Our target was bS16, a protein of the small subunit of the bacterial ribosome.

Here is its sequence: MVRIRLRRIGSKGKPFYRIVVADQRAPRNGKYIDLIGTYDPLQDPPEISIDEEKINKWISNGAQPSDSVSSLMKTKGIEVK

And here is the 65-residue minibinder we started from: GEYEVDDDDIEVIPIRAMINGHLLSIAVIKDKDGDVAVAYVPVDGADVKFDYDEVRRIAIEIVNQ

Computed backbone of the complex, before any changes:
């Protein structure tokens, strides 16, 4: 099963997030299949970057977004068809 | 990165709030250590700067009602 997941990277107090497509069976810190977005709260203004074409393509191919990813999509106004 | 936190240990709470005359769509991102970050965009698409610490403070207050 392929999932779209949020991963927090960086150090304490300096979080950086990636939105990735990964096989559920892969190790948690293993390679991801695709990178579809990032969030850097240390930017001014904070930057949310989500590739709408990629994320919708993966979802149309059966990838399952996590609750955290779904909430970020809602915040950006990205509608899942 | 130096370490990764599992998606299951991250909570994202979507809210909306009027700040400085603009409706913001805000994601309140909480990890298991109690760190809170906010991501926000104006719903009306305005190209206006917002103070991150002010938005974060307001968002925390709304979530902790």
């Amino acid at each position: 099963m392929v999932r779209i997941r949020l991963r927090r990277i960086g150090s304490k107090g300096k979080p950086f997030y990636r939105i990735v497509v990964a096989d559920q069976r892969a190790p948690r810190n293993g390679k991801y299949i695709d990178l579809i977005g990032t969030y850097d709260p240390l930017q001014d203004p904070p930057e949310i970057s989500i590739d709408e074409e990629k994320i919708n393509k993966w979802i149309s191919n059966g990838a399952q977004p996590s609750d955290s990813v779904s909430s970020l999509m809602k915040t950006k106004g990205i509608e899942v068809k | 990165g130096e370490y990764e936190v599992d998606d299951d240990d991250i909570e994202v709470i979507p809210i909306r709030a009027m700040i400085n005359g603009h409706l913001l769509s805000i994601a309140v991102i909480k990890d298991k250590d109690g760190d809170v970050a906010v991501a926000y965009v104006p719903v009306d698409g305005a190209d206006v700067k917002f103070d991150y610490d002010e938005v974060r403070r307001i968002a925390i207050e709304i979530v902790n009602q």

The site on the target took in a basic stretch from Arg5 to Lys12, a hydrophobic patch around Tyr17, Tyr39 and Ile48, and a helix face running from Ser68 to Lys76. All the structures and outcomes you will meet were computed, not measured, and real binding may differ. Each mutant was made from the best design so far, which I'll call the incumbent, and compared with it.

## Mutant 1: V5I

Upon V5I, the complex was predicted to form more readily, and this mutant became the incumbent. In the binder's N-terminal loop, valine and isoleucine both rested against target Arg8 and shared a backbone hydrogen bond with it. Nearby, binder Tyr3 gained contact with target Arg8, and binder Asp8 formed a salt bridge with target Arg5. Binder Asp7 traded a hydrogen bond to target Ser68 for contact with that same Arg5. Perhaps the extra methyl group helped seat the loop.

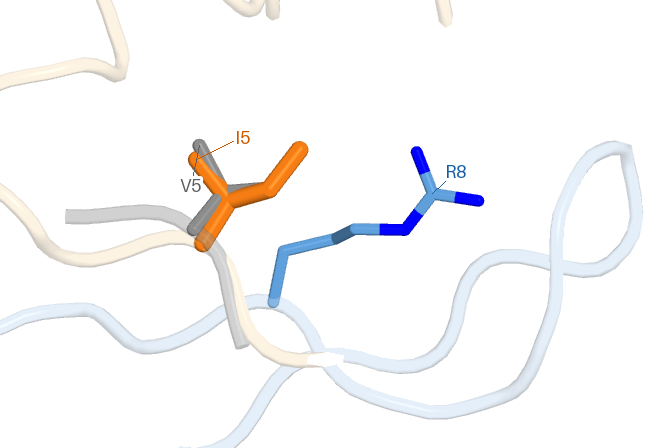
V5I beside target Arg8, with the old side chain in gray, the new one in orange and target residues in blue. Only one of the repeated predictions is pictured each time, with dashes for its possible hydrogen bonds; a bond that most other predictions lack is treated as absent in the text.

## Mutant 2: I10G

Once I10G was introduced, binding was expected to fall far below the incumbent's. Ile10, on the binder's first strand, had lain against target Leu6, Arg7 and Arg8, its backbone hydrogen-bonded to target Ser68. The mutant could not be placed reliably on the target. Glycine presumably both emptied that space and loosened the strand.

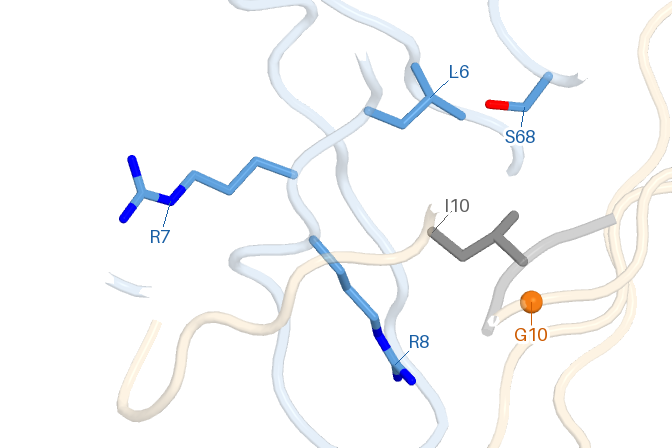
I10G with target Leu6, Arg7, Arg8 and Ser68.

## Mutant 3: V41E

Versus the incumbent, V41E was predicted to bind better, and it was carried forward. Valine, on the binder's third strand, had only grazed target Thr75, whereas glutamate formed a salt bridge with target Lys76. That charge pair apparently outweighed the contacts lost elsewhere with target Ile48, Leu72 and Thr75.

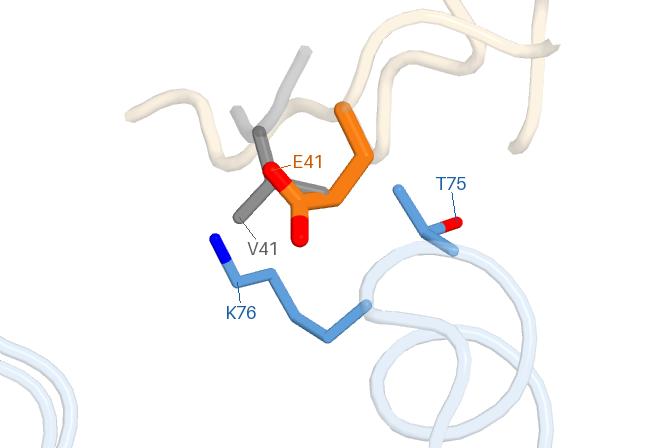
V41E with target Thr75 and Lys76.

## Mutant 4: D35G

With D35G, the modelled complex formed far less readily, so the incumbent stayed. Asp35, on the binder's third strand, had paired with target Arg8 and hydrogen-bonded to the backbone of target Gly13. Glycine held no lasting contact. The carboxylate seemed to do two jobs that rearrangements elsewhere could not replace.

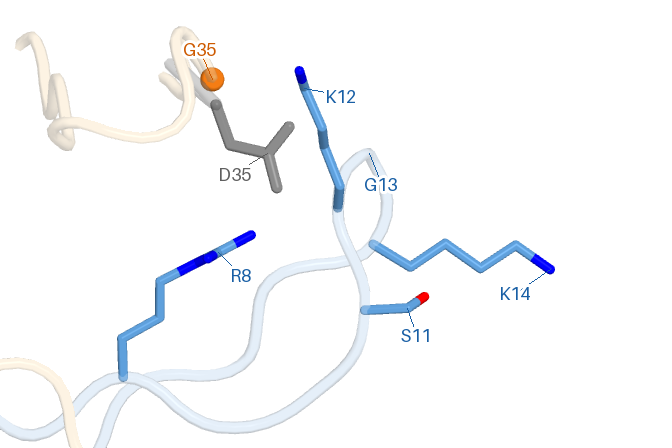
D35G with target Arg8 and Ser11 through Lys14.

## Mutant 5: D7Q

With D7Q in place, expected binding dropped sharply from the incumbent's. In the binder's loop, Asp7 had nestled against target Arg5 and Leu6, hydrogen-bonding to the Leu6 backbone and to target Ser66. No trustworthy arrangement emerged for the mutant. Glutamine is longer and uncharged, and either difference could have upset this network.

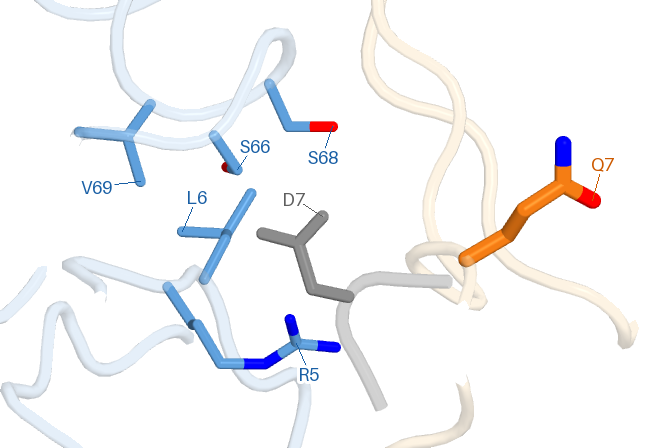
D7Q laid onto the earlier design's pose, with target Arg5, Leu6, Ser66 and Ser68.

## Mutant 6: Y3I

Against the incumbent, Y3I was computed to bind far worse. Tyr3, near the binder's N-terminus, had spread across target Arg8, Gly10, Ser11 and Lys12. Isoleucine made only a backbone hydrogen bond with Gly10, suggesting that a branched side chain could not cover this surface as a flat ring did.

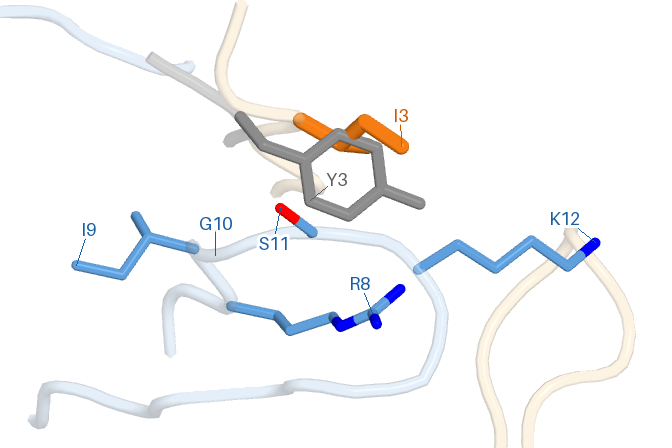
Y3I with target Arg8 through Lys12.

## Mutant 7: A39L

Upon A39L, the complex was predicted to form more readily, giving us a new incumbent. Alanine, on the binder's third strand, had touched only target Tyr39; leucine also reached target Ile48 and Lys76. Meanwhile, binder Val12 and Ile29 both gained contact with target Leu72. The larger hydrophobic side chain probably filled spare room between the target's strands and helix.

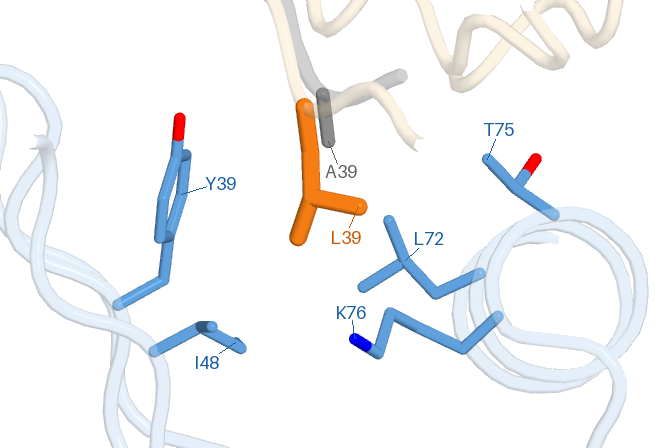
A39L with target Tyr39, Ile48, Leu72, Thr75 and Lys76.

## Mutant 8: S25N

Once S25N was made, binding was expected to stay about level, and the incumbent was retained. On the binder's second strand, serine and asparagine alike merely brushed target Thr75, which may explain the indifference. Binder Tyr3 lost contact with target Lys12 at no evident cost.

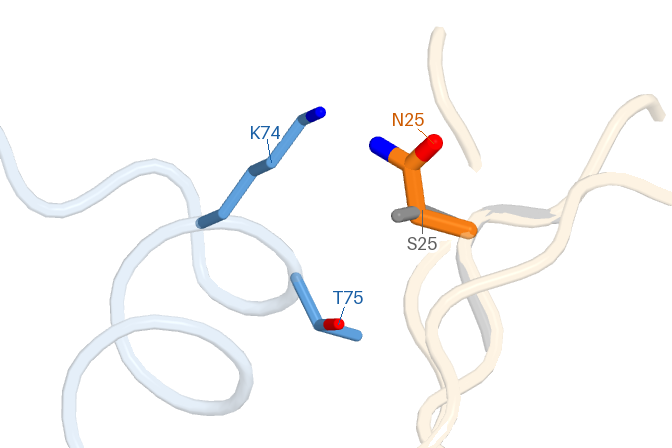
S25N with target Lys74 and Thr75.

## Mutant 9: V12L

Compared with the incumbent, V12L was predicted to bind far worse. Val12, on the binder's first strand, had fitted against the target helix at Ser68, Ser71 and Leu72. With leucine, the binder's placement became uncertain. My reading is that this spot was already full, although valine's greater preference for strands may also have mattered.

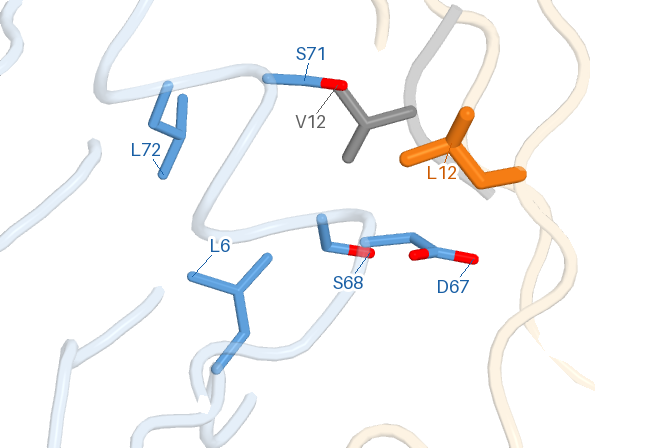
V12L with target Leu6, Ser68, Ser71 and Leu72.

## Mutant 10: L39P

After L39P, the modelled complex formed less readily, so leucine stayed. Proline still touched target Tyr39 and Ile48 but no longer reached Lys76. Binder Val38 also lost its backbone hydrogen bond to target Tyr39, and binder Tyr52 parted from target Pro41. Proline's ring restricts the backbone, so it plausibly distorted the binder's third strand.

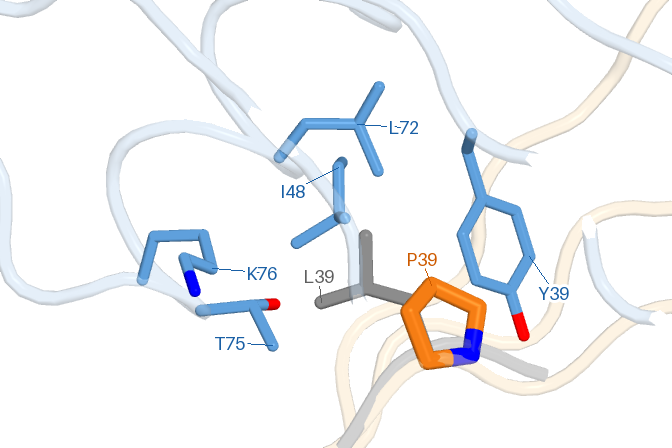
L39P with target Tyr39, Ile48 and Lys76.

## Mutant 11: E11K

With E11K, binding was expected to remain roughly level with the incumbent's, and the substitution was not kept. Either residue, on the binder's first strand, scarcely met target Ser68. Side chains alternate sides along a strand, so this one probably pointed away from the interface, where even reversing its charge mattered little.

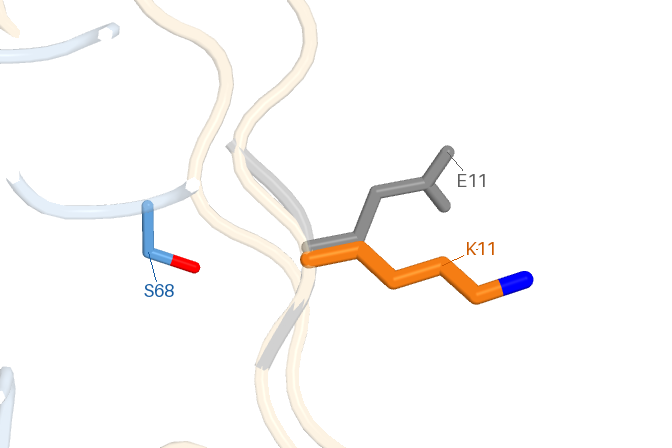
E11K with target Ser68.

## Mutant 12: D6W

Versus the incumbent, D6W was computed to bind worse. Asp6, in the binder's loop, had formed a salt bridge with target Arg5; tryptophan instead lay against target Arg5, Arg7 and Val20. Binder Asp7 picked up a bridge to Arg5, but binder Glu4 and Ile10 lost contact with target Ile9 and Arg7, respectively. The added surface apparently failed to repay the lost charge and disturbed neighbors.

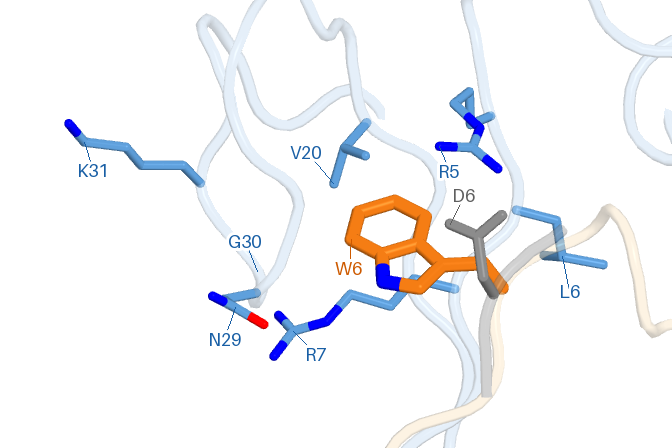
D6W with target Arg5, Arg7 and Val20.

## Mutant 13: Y3I

Upon Y3I, now in a binder carrying Leu39, the complex was predicted to form less readily than the incumbent's. Isoleucine again made a backbone hydrogen bond with target Gly10 and this time kept contact with Ser11, but lost tyrosine's hold on target Arg8 and Lys12. The penalty was milder than before, possibly thanks to that retained contact.

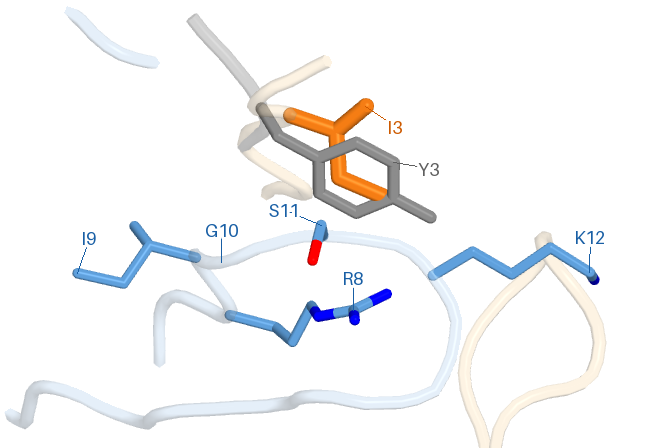
Y3I with target Arg8, Ile9, Gly10, Ser11 and Lys12.

## Mutant 14: D7F

Once D7F was introduced, expected binding fell far below the incumbent's, and no dependable complex was found. A phenyl ring cannot supply the side-chain hydrogen bonds that binder Asp7 had made to target Ser66 and the Leu6 backbone. Together with the glutamine result, this suggested that the loop position needed something both short and acidic.

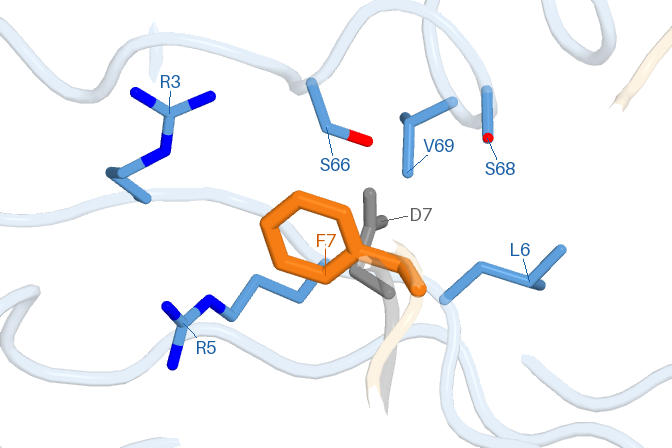
D7F with target Arg3, Arg5, Leu6 and Ser66.

## Mutant 15: Y3D

Set against the incumbent, Y3D was predicted to bind worse. Aspartate only skimmed target Arg8, giving up tyrosine's coverage of target Gly10 through Lys12, although binder Asp33 gained a salt bridge with that arginine. Even beside basic residues, this loop position seemed to value a broad ring over a negative charge.

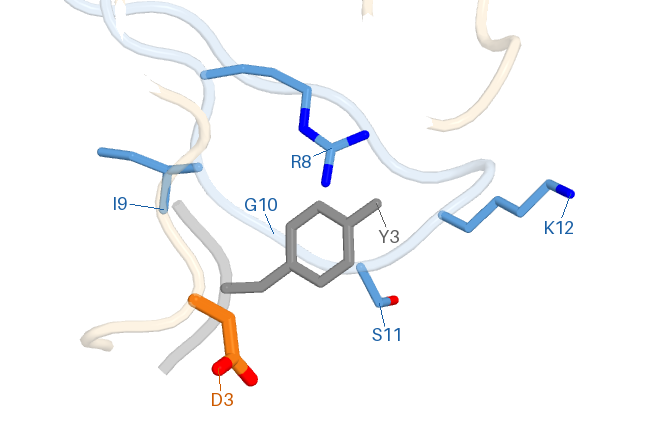
Y3D with target Arg8 through Lys12.

## Mutant 16: E41W

With E41W, the modelled complex formed far less readily than the incumbent's. Tryptophan leaned on target Thr75 and Lys76, but the salt bridge was gone. Binder Ile29 also lost target Leu72, and binder Leu39 lost target Lys76. Since the earlier valine had managed without a bridge, the ring's bulk probably added to the damage.

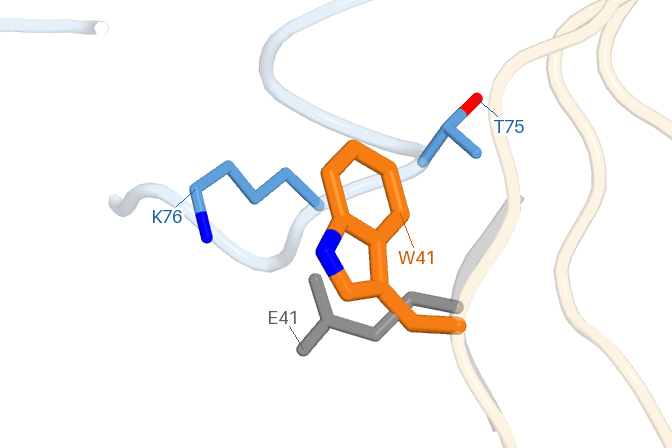
E41W with target Thr75 and Lys76.

## Mutant 17: I5F

With I5F in place, binding was expected to drop steeply relative to the incumbent. Phenylalanine kept the loop's packing and backbone hydrogen bond with target Arg8, so its own contacts did not explain the result. Some contacts appeared elsewhere, but binder Ile10 lost both its contact with target Arg7 and its hydrogen bond to target Ser68, hinting that the ring displaced the first strand.

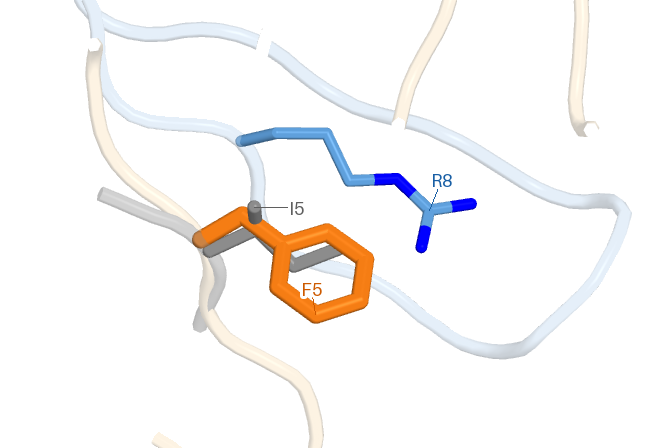
I5F with target Arg8.

That left V5I+A39L+V41E as our best design, predicted to bind far better than the starting one, with a confidently modelled interface.

Here is its sequence: GEYEIDDDDIEVIPIRAMINGHLLSIAVIKDKDGDVAVLYEPVDGADVKFDYDEVRRIAIEIVNQ

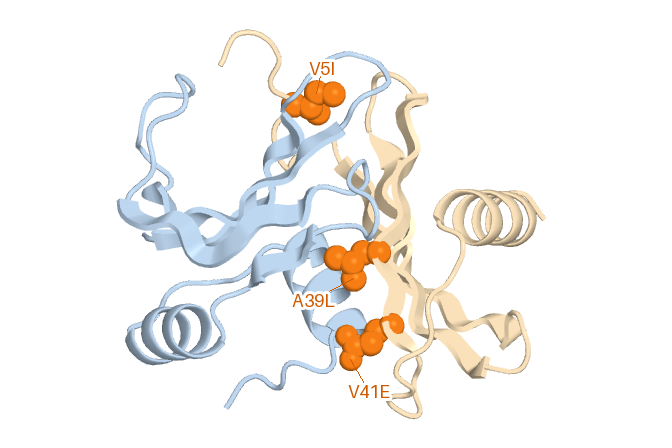
The whole final complex, with the target in pale blue, the binder in pale orange and the side chains that differ from the start as orange spheres.

So what did this target want from a binder? Along its basic stretch, the predictions favored well-placed acids: binder Asp6 against target Arg5, binder Asp7 against target Leu6 and Ser66, and binder Asp35 against target Arg8 and Gly13. Alongside them, they favored tyrosine's broad ring at binder position 3 and isoleucines at 5 and 10. Toward the hydrophobic patch and helix, they preferred a compact valine at binder position 12, a leucine at 39, and a glutamate at 41 to pair with target Lys76. Binder positions 11 and 25 tolerated the substitutions tried.

The predictions argued against glycine at binder positions 10 and 35, proline at 39, giving up the ring at 3, and extra bulk at 6, 7 and 12, as well as aromatic rings at 5 and 41. A larger side chain seemed to help only where there was room for it and its chemistry matched the target.